A binder at this site on a bacterial polyketide cyclase faces two kinds of chemistry: a hydrophobic surface formed by helix, strand and loop residues, and a neighboring turn that presents both an acid and a base. The binder here is a nanobody, numbered sequentially rather than by an antibody scheme. All structures and outcomes below are computed predictions, untested by experiment.

Target sequence: MEAILRDVPEDRILRLTRELPFTAEQLFAAFRDPETLAAWWGPSGFTNTFHEFDFQPGGYWRFVMHGPDGKNYQNDSRFLEITEPTEILFRHLSAPHFQTTIRYEPLEQGCRLDWQMAFDDAHTRDAVAKFAGDGLAQNVDRLTATLSARLPK

Starting nanobody: EVQLVESGGGVVQPGRSLRLSCAASGFTLSDSSMHWVRQAPGKGLEWIGNIHPDGKTYYNPSLKSLVTISRDDSTNTLYLQMNSLRAEDTAIYYCARDYEDNSYWFYFYDSWGKGTLVTVSS

Here is the predicted structure of the unmutated complex.
Amino acid sequence: MEAILRDVPEDRILRLTRELPFTAEQLFAAFRDPETLAAWWGPSGFTNTFHEFDFQPGGYWRFVMHGPDGKNYQNDSRFLEITEPTEILFRHLSAPHFQTTIRYEPLEQGCRLDWQMAFDDAHTRDAVAKFAGDGLAQNVDRLTATLSARLPK
Amino acid sequence: EVQLVESGGGVVQPGRSLRLSCAASGFTLSDSSMHWVRQAPGKGLEWIGNIHPDGKTYYNPSLKSLVTISRDDSTNTLYLQMNSLRAEDTAIYYCARDYEDNSYWFYFYDSWGKGTLVTVSS
């Protein structure tokens, strides 16, 4: 099993934090359910084909992201830690290599989502940051839209 | 040595059209996916569109009706046609070669030109 990156220096981190009007349980379930996850994963215009989604520590997540640029992005990831409903940690095994930690912190109203990408070195982080643009924020907007459309009144 | 050289920028009035060129050397243009991207003052990079080896093109939905990408394989040159230019189209325009090994959704290119400045002003 790949080693978990801990106490990563800030110059190797990309982070997004959002307060969302959903419970930690609702946000966690939106990741755990592969049909729901495929609907919101990725920036605006992306679609997904999942080939493997073994949602447990040590399980593989293998899928293709279909970009609005006509390119197919073959993703190979492995789940490292899952603490329901507060934390999902996985390693991106295909290039570029990084570790993603998504945390759901319950608030008095709603939940704080903390999305962290940890890179092996600062040069890779800087390269990704240059080109990532609003992509991570778009991904969270899609999560919000998907939950708003699918949750019962 | 891979080189990409953009040209055709300049000052243009709103509503006009402009064609940018990207001369490629050191590789065969039609063997790669090629992109146009731009950066407006004080803003991040914005993807305009691409052309793949098979000739298919894809565009940023916000720009789809305003731009056309083509290439001339005999001169190894990539083109960006822009129509109905607006002040918000003021930017440095780059051509870039796709990085095929990238498995993540951010735009990661292995070769870039120096860019050509387009200013849309009254």

At the start, CDR3 residues Y104, W105 and F106 lie against the hydrophobic surface, while the binder's L45, F108, Y109 and W112 gather around target F131. CDR2 meets the turn at target D69 and G70, and CDR3 residue D98 forms a salt bridge with target K71. Each candidate is made from, and compared with, the parent sequence, meaning the best design so far.

## Candidate 1

Y104V+W105V ranks lower than the starting sequence. In CDR3, Y104 rests on target H92, P96 and F98, and W105 reaches a pocket that includes target P43, F46 and M65. V104 only grazes the target, and V105 sits against target P96, F98 and V128 instead. Valines are probably too small to fill the space these rings occupy.

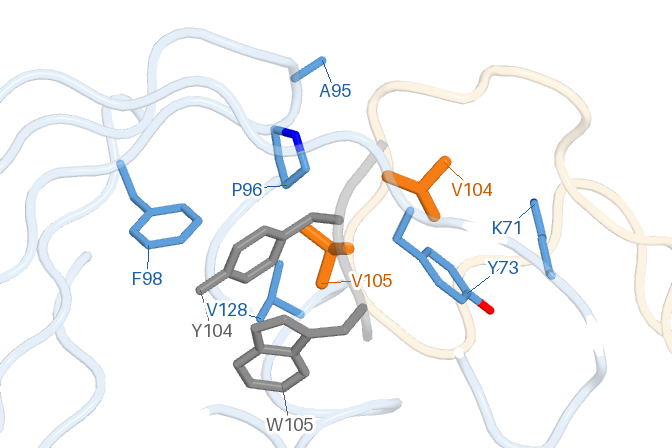
Y104V+W105V near target Y73, P96, F98 and V128, with the old binder laid onto the new pose, old side chains gray, new ones orange and target residues blue. Only one of the repeated predictions is pictured each time, with dashes for its possible hydrogen bonds; only those that persist from model to model count as bonds in the text.

## Candidate 2

S103Y+Y107R comes out ahead in the prediction and becomes the parent sequence. CDR3 position 103 trades hydrogen bonds with target N75, S94 and A95 for packing against A95 and P96. Binder Y107 hardly reaches the target, whereas R107 forms a salt bridge with target D69. Either the packing or the charge pair could account for the gain.

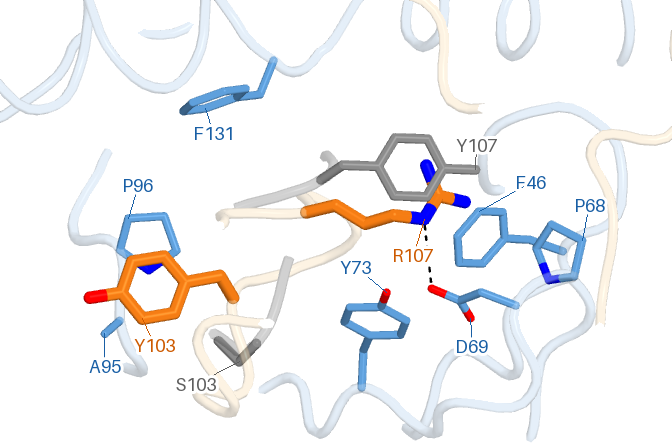
S103Y+Y107R with target D69, Y73, A95 and P96.

## Candidate 3

N102D+Y103F ranks about level with the parent sequence and is not kept. In CDR3, N102 only brushes the target, while D102 lies against target Y73 and Q74 and hydrogen-bonds to the Q74 backbone. Binder F103 covers target A95 and P96 as the tyrosine does, suggesting that the hydroxyl matters little.

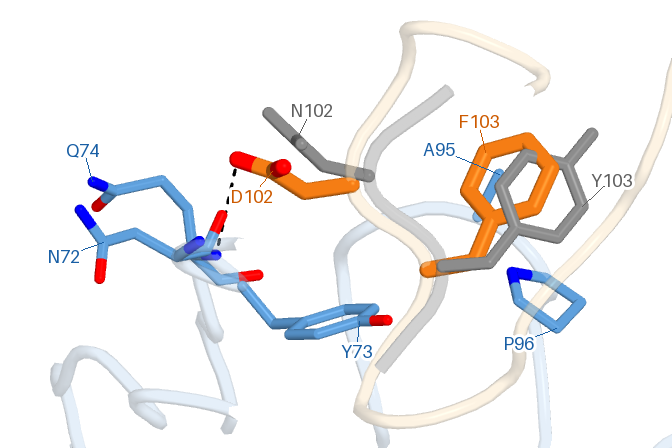
N102D+Y103F with target Y73, Q74, A95 and P96.

## Candidate 4

The calculation strongly disfavors N50H. At this CDR2 position, both asparagine and histidine touch target D69 and hydrogen-bond to its backbone. The larger ring may fit less comfortably, but the contacts do not explain the drop.

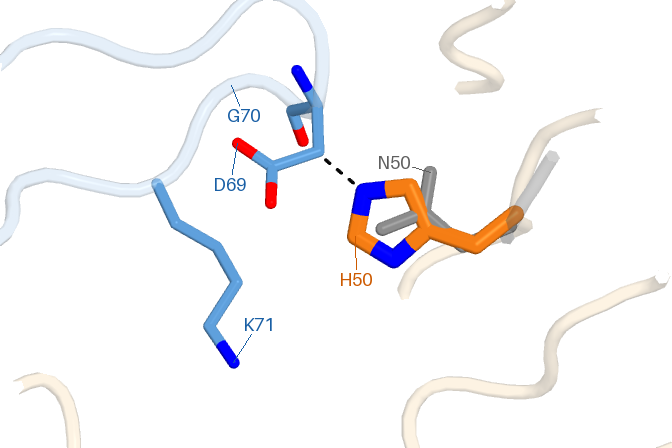
N50H beside target D69, G70 and K71.

## Candidate 5

W105F comes out behind in the prediction. The smaller CDR3 ring still meets target P43, F46 and M65, but no longer reaches A132 and G135 on the target helix. Tryptophan's fused rings appear to span the pocket in a way that phenylalanine cannot.

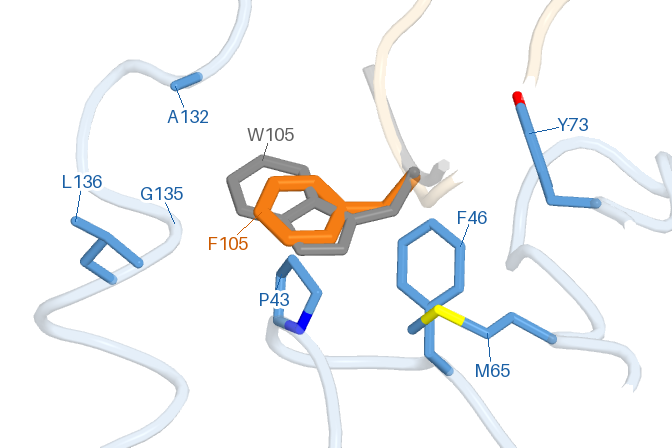
W105F among target P43, F46, M65, A132 and G135.

## Candidate 6

S33D+F106I is predicted to improve binding, and both replacements are carried forward. In CDR1, S33 has no lasting contact, while D33 brings a negative charge just within reach of target K71. In CDR3, I106 keeps the phenylalanine's contacts with target V128 and A132 and exchanges P96 for F131. Charge attraction or a closer fit to the helix may help, though neither is tested alone.

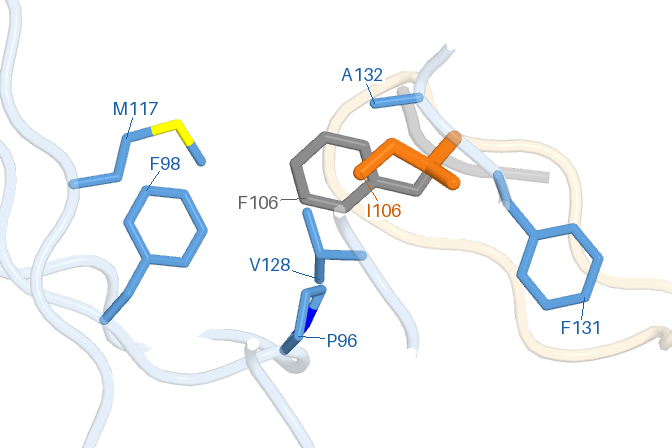
F106I with target P96, V128, F131 and A132.

## Candidate 7

R107Q+F108D ranks far lower. CDR3 position 107 gives up its salt bridge with target D69 for a hydrogen bond to target Y73. Binder D108 loses the phenylalanine's contact with target A127 and places a carboxylate against the nonpolar F131. Both changes are plausibly costly, and a new salt bridge from binder D33 to target K71 does not make up the difference.

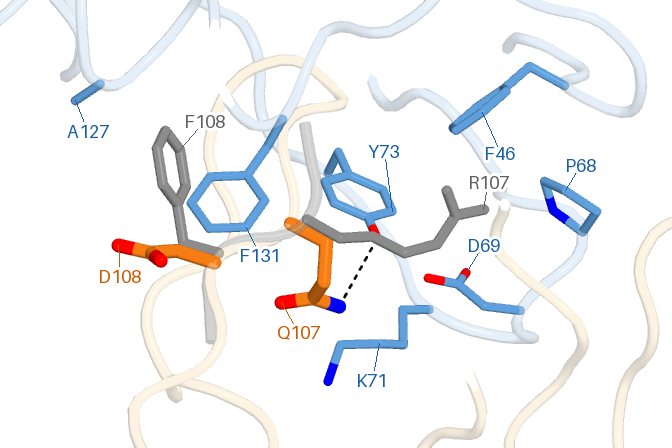
R107Q+F108D with target D69, Y73, A127 and F131.

## Candidate 8

Y58R+Y104F falls far behind the parent sequence in the prediction. In CDR2, R58 retains contact with target P68, D69 and G70. In CDR3, F104 keeps the tyrosine's partners and adds target P96. The visible losses lie elsewhere: binder H52 loses its hydrogen bond to target D69 and its packing on G70, and binder F108 leaves target A127. The pair may unsettle the surrounding interface.

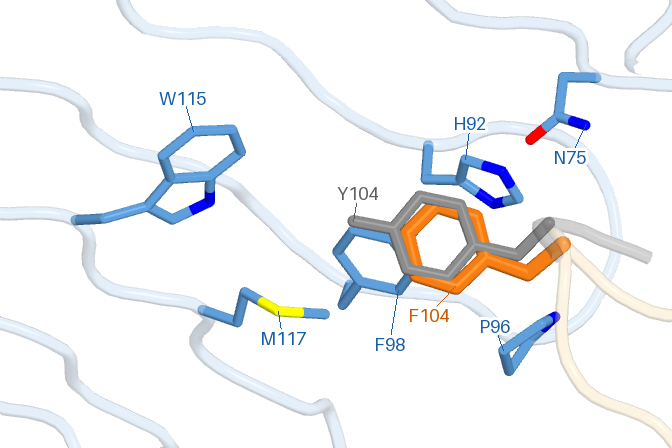
Y104F with target N75, H92, P96, F98 and M117.

## Candidate 9

Y99S is favored by the calculation and joins the parent sequence. Neither the outgoing tyrosine nor the serine holds a steady target contact at this CDR3 position, so the contacts offer no explanation. An effect on the shape of the loop is one possibility.

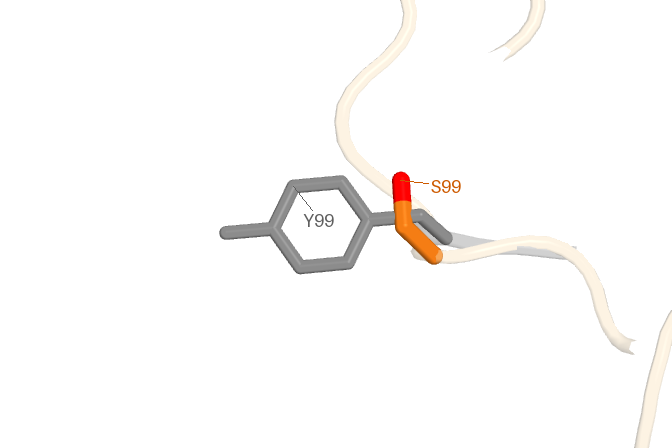
Y99S, with no target residue close enough to be drawn.

## Candidate 10

I106M is predicted to impair binding severely. The CDR3 methionine still touches target V128 and A132 but swaps F131 for P96, and binder F108 loses target A127. A compact, branched side chain may suit this helix better than a long, flexible one. The earlier F106 likewise touches target P96.

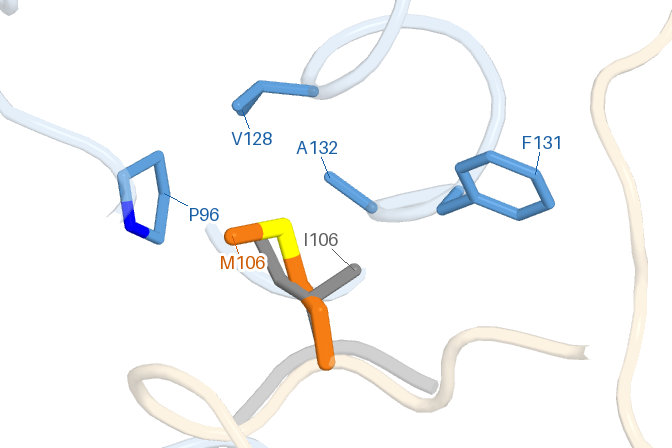
I106M with target P96, V128, F131 and A132.

## Candidate 11

With Y109L, the design ranks far lower. Both side chains rest on target F131 from CDR3, so no lost partner accounts for the result. Leucine may be a poor substitute for contact between aromatic rings, or the tyrosine may help support its own loop.

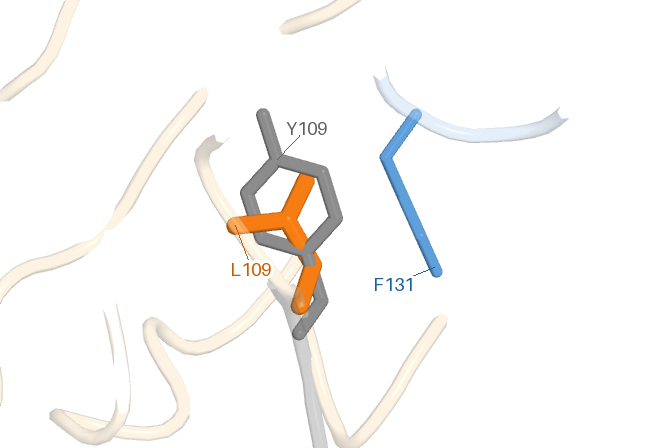
Y109L beside target F131.

## Candidate 12

N102I+R107M is disfavored by the calculation. In CDR3, I102 stays against target Y73 but cannot make the asparagine's hydrogen bond to target K71. Binder M107 lies along target P68 and D69 without the arginine's salt bridge. Nonpolar contact seems an inadequate exchange for polar pairing at this charged turn.

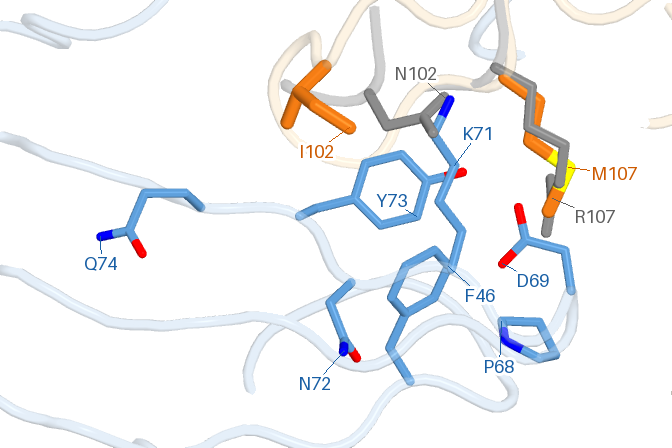
N102I+R107M with target P68, D69, K71 and Y73.

## Candidate 13

Y58H+D98E comes out far behind in the prediction. CDR2 residue H58 keeps the tyrosine's packing and adds a hydrogen bond to the backbone of target D69. CDR3 residue E98 preserves the salt bridge with target K71, but that lysine loses its hydrogen bond to binder N102 and now touches binder D33 and H52. The longer acid may displace it, although position 58 could equally be responsible for the drop.

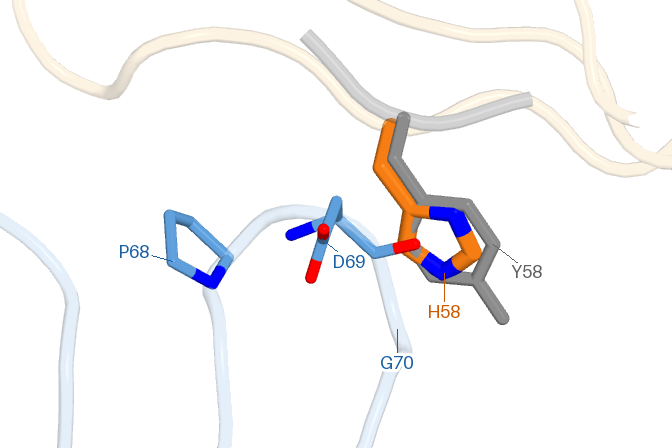
Y58H against target P68, D69 and G70.

## Candidate 14

The calculation heavily disfavors D33Y+D98W. In CDR1, Y33 loses the aspartate's faint contact with target K71. In CDR3, W98 leans on target D69 and K71 but cannot form the salt bridge, and the hydrogen bond from binder N102 disappears too. Removing both acids probably leaves the lysine's charge poorly compensated.

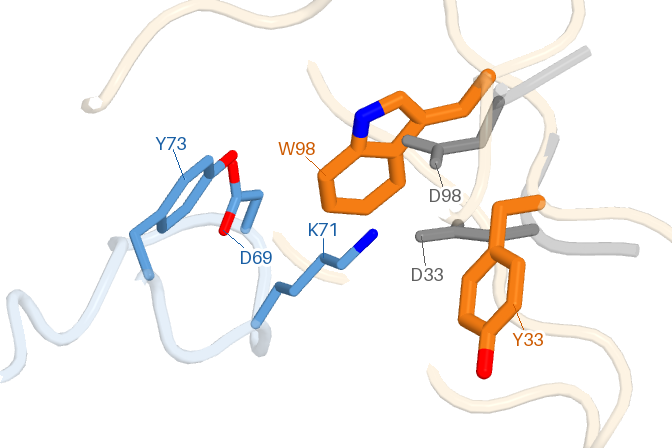
D33Y+D98W with target D69, K71 and Y73.

## Candidate 15

Y59D leaves the ranking essentially unchanged, and the parent sequence stands. Tyrosine and aspartate both merely skim target P68, which suggests that this CDR2 position is peripheral.

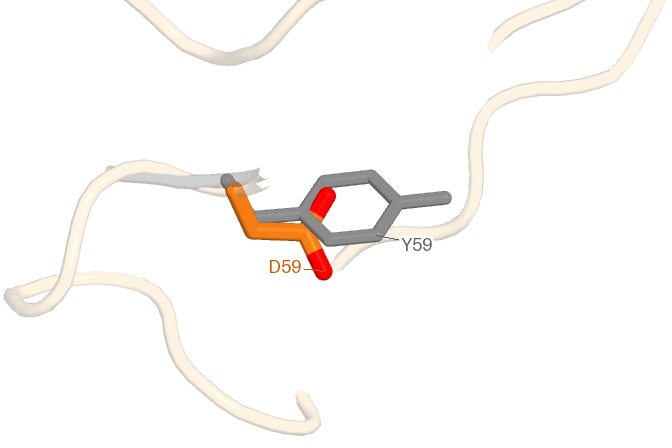
Y59D, with no target residue near enough to be shown.

## The resulting design

The best design is candidate 9, which carries S33D+Y99S+S103Y+F106I+Y107R. It ranks far higher than the starting nanobody, and its interface is predicted with confidence.

Final sequence: EVQLVESGGGVVQPGRSLRLSCAASGFTLSDSDMHWVRQAPGKGLEWIGNIHPDGKTYYNPSLKSLVTISRDDSTNTLYLQMNSLRAEDTAIYYCARDSEDNYYWIRFYDSWGKGTLVTVSS

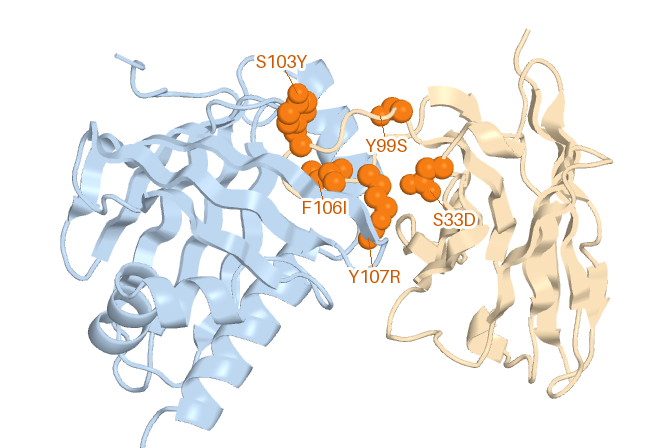
The whole final complex, with the target pale blue, the binder pale orange and side chains that differ from the start as orange spheres.

## What this target wants

On the hydrophobic surface, the predictions favor nonpolar CDR3 side chains of particular shapes. Binder W105 spans from target P43, F46 and M65 to the helix, the branched I106 fits against target V128, F131 and A132, and the aromatic Y109 meets target F131 alongside framework L45 and W112. Single replacements support the choices at 105, 106 and 109. The evidence for rings at binder positions 103, 104 and 108 comes only from paired changes.

At the charged turn, the favored arrangement pairs binder R107 with target D69, and binder D98 and N102 with target K71, with binder D33 nearby. CDR2 holds the turn through N50, H52 and Y58. Of these, only N50 is tested alone. Away from direct contact, serine is preferred over tyrosine at binder position 99.

The predictions argue against shrinking W105, and against combinations that remove the charge partners or set an acid against target F131. They also call for caution with mild-looking changes, since N50H and Y109L keep their target partners and still rank far lower.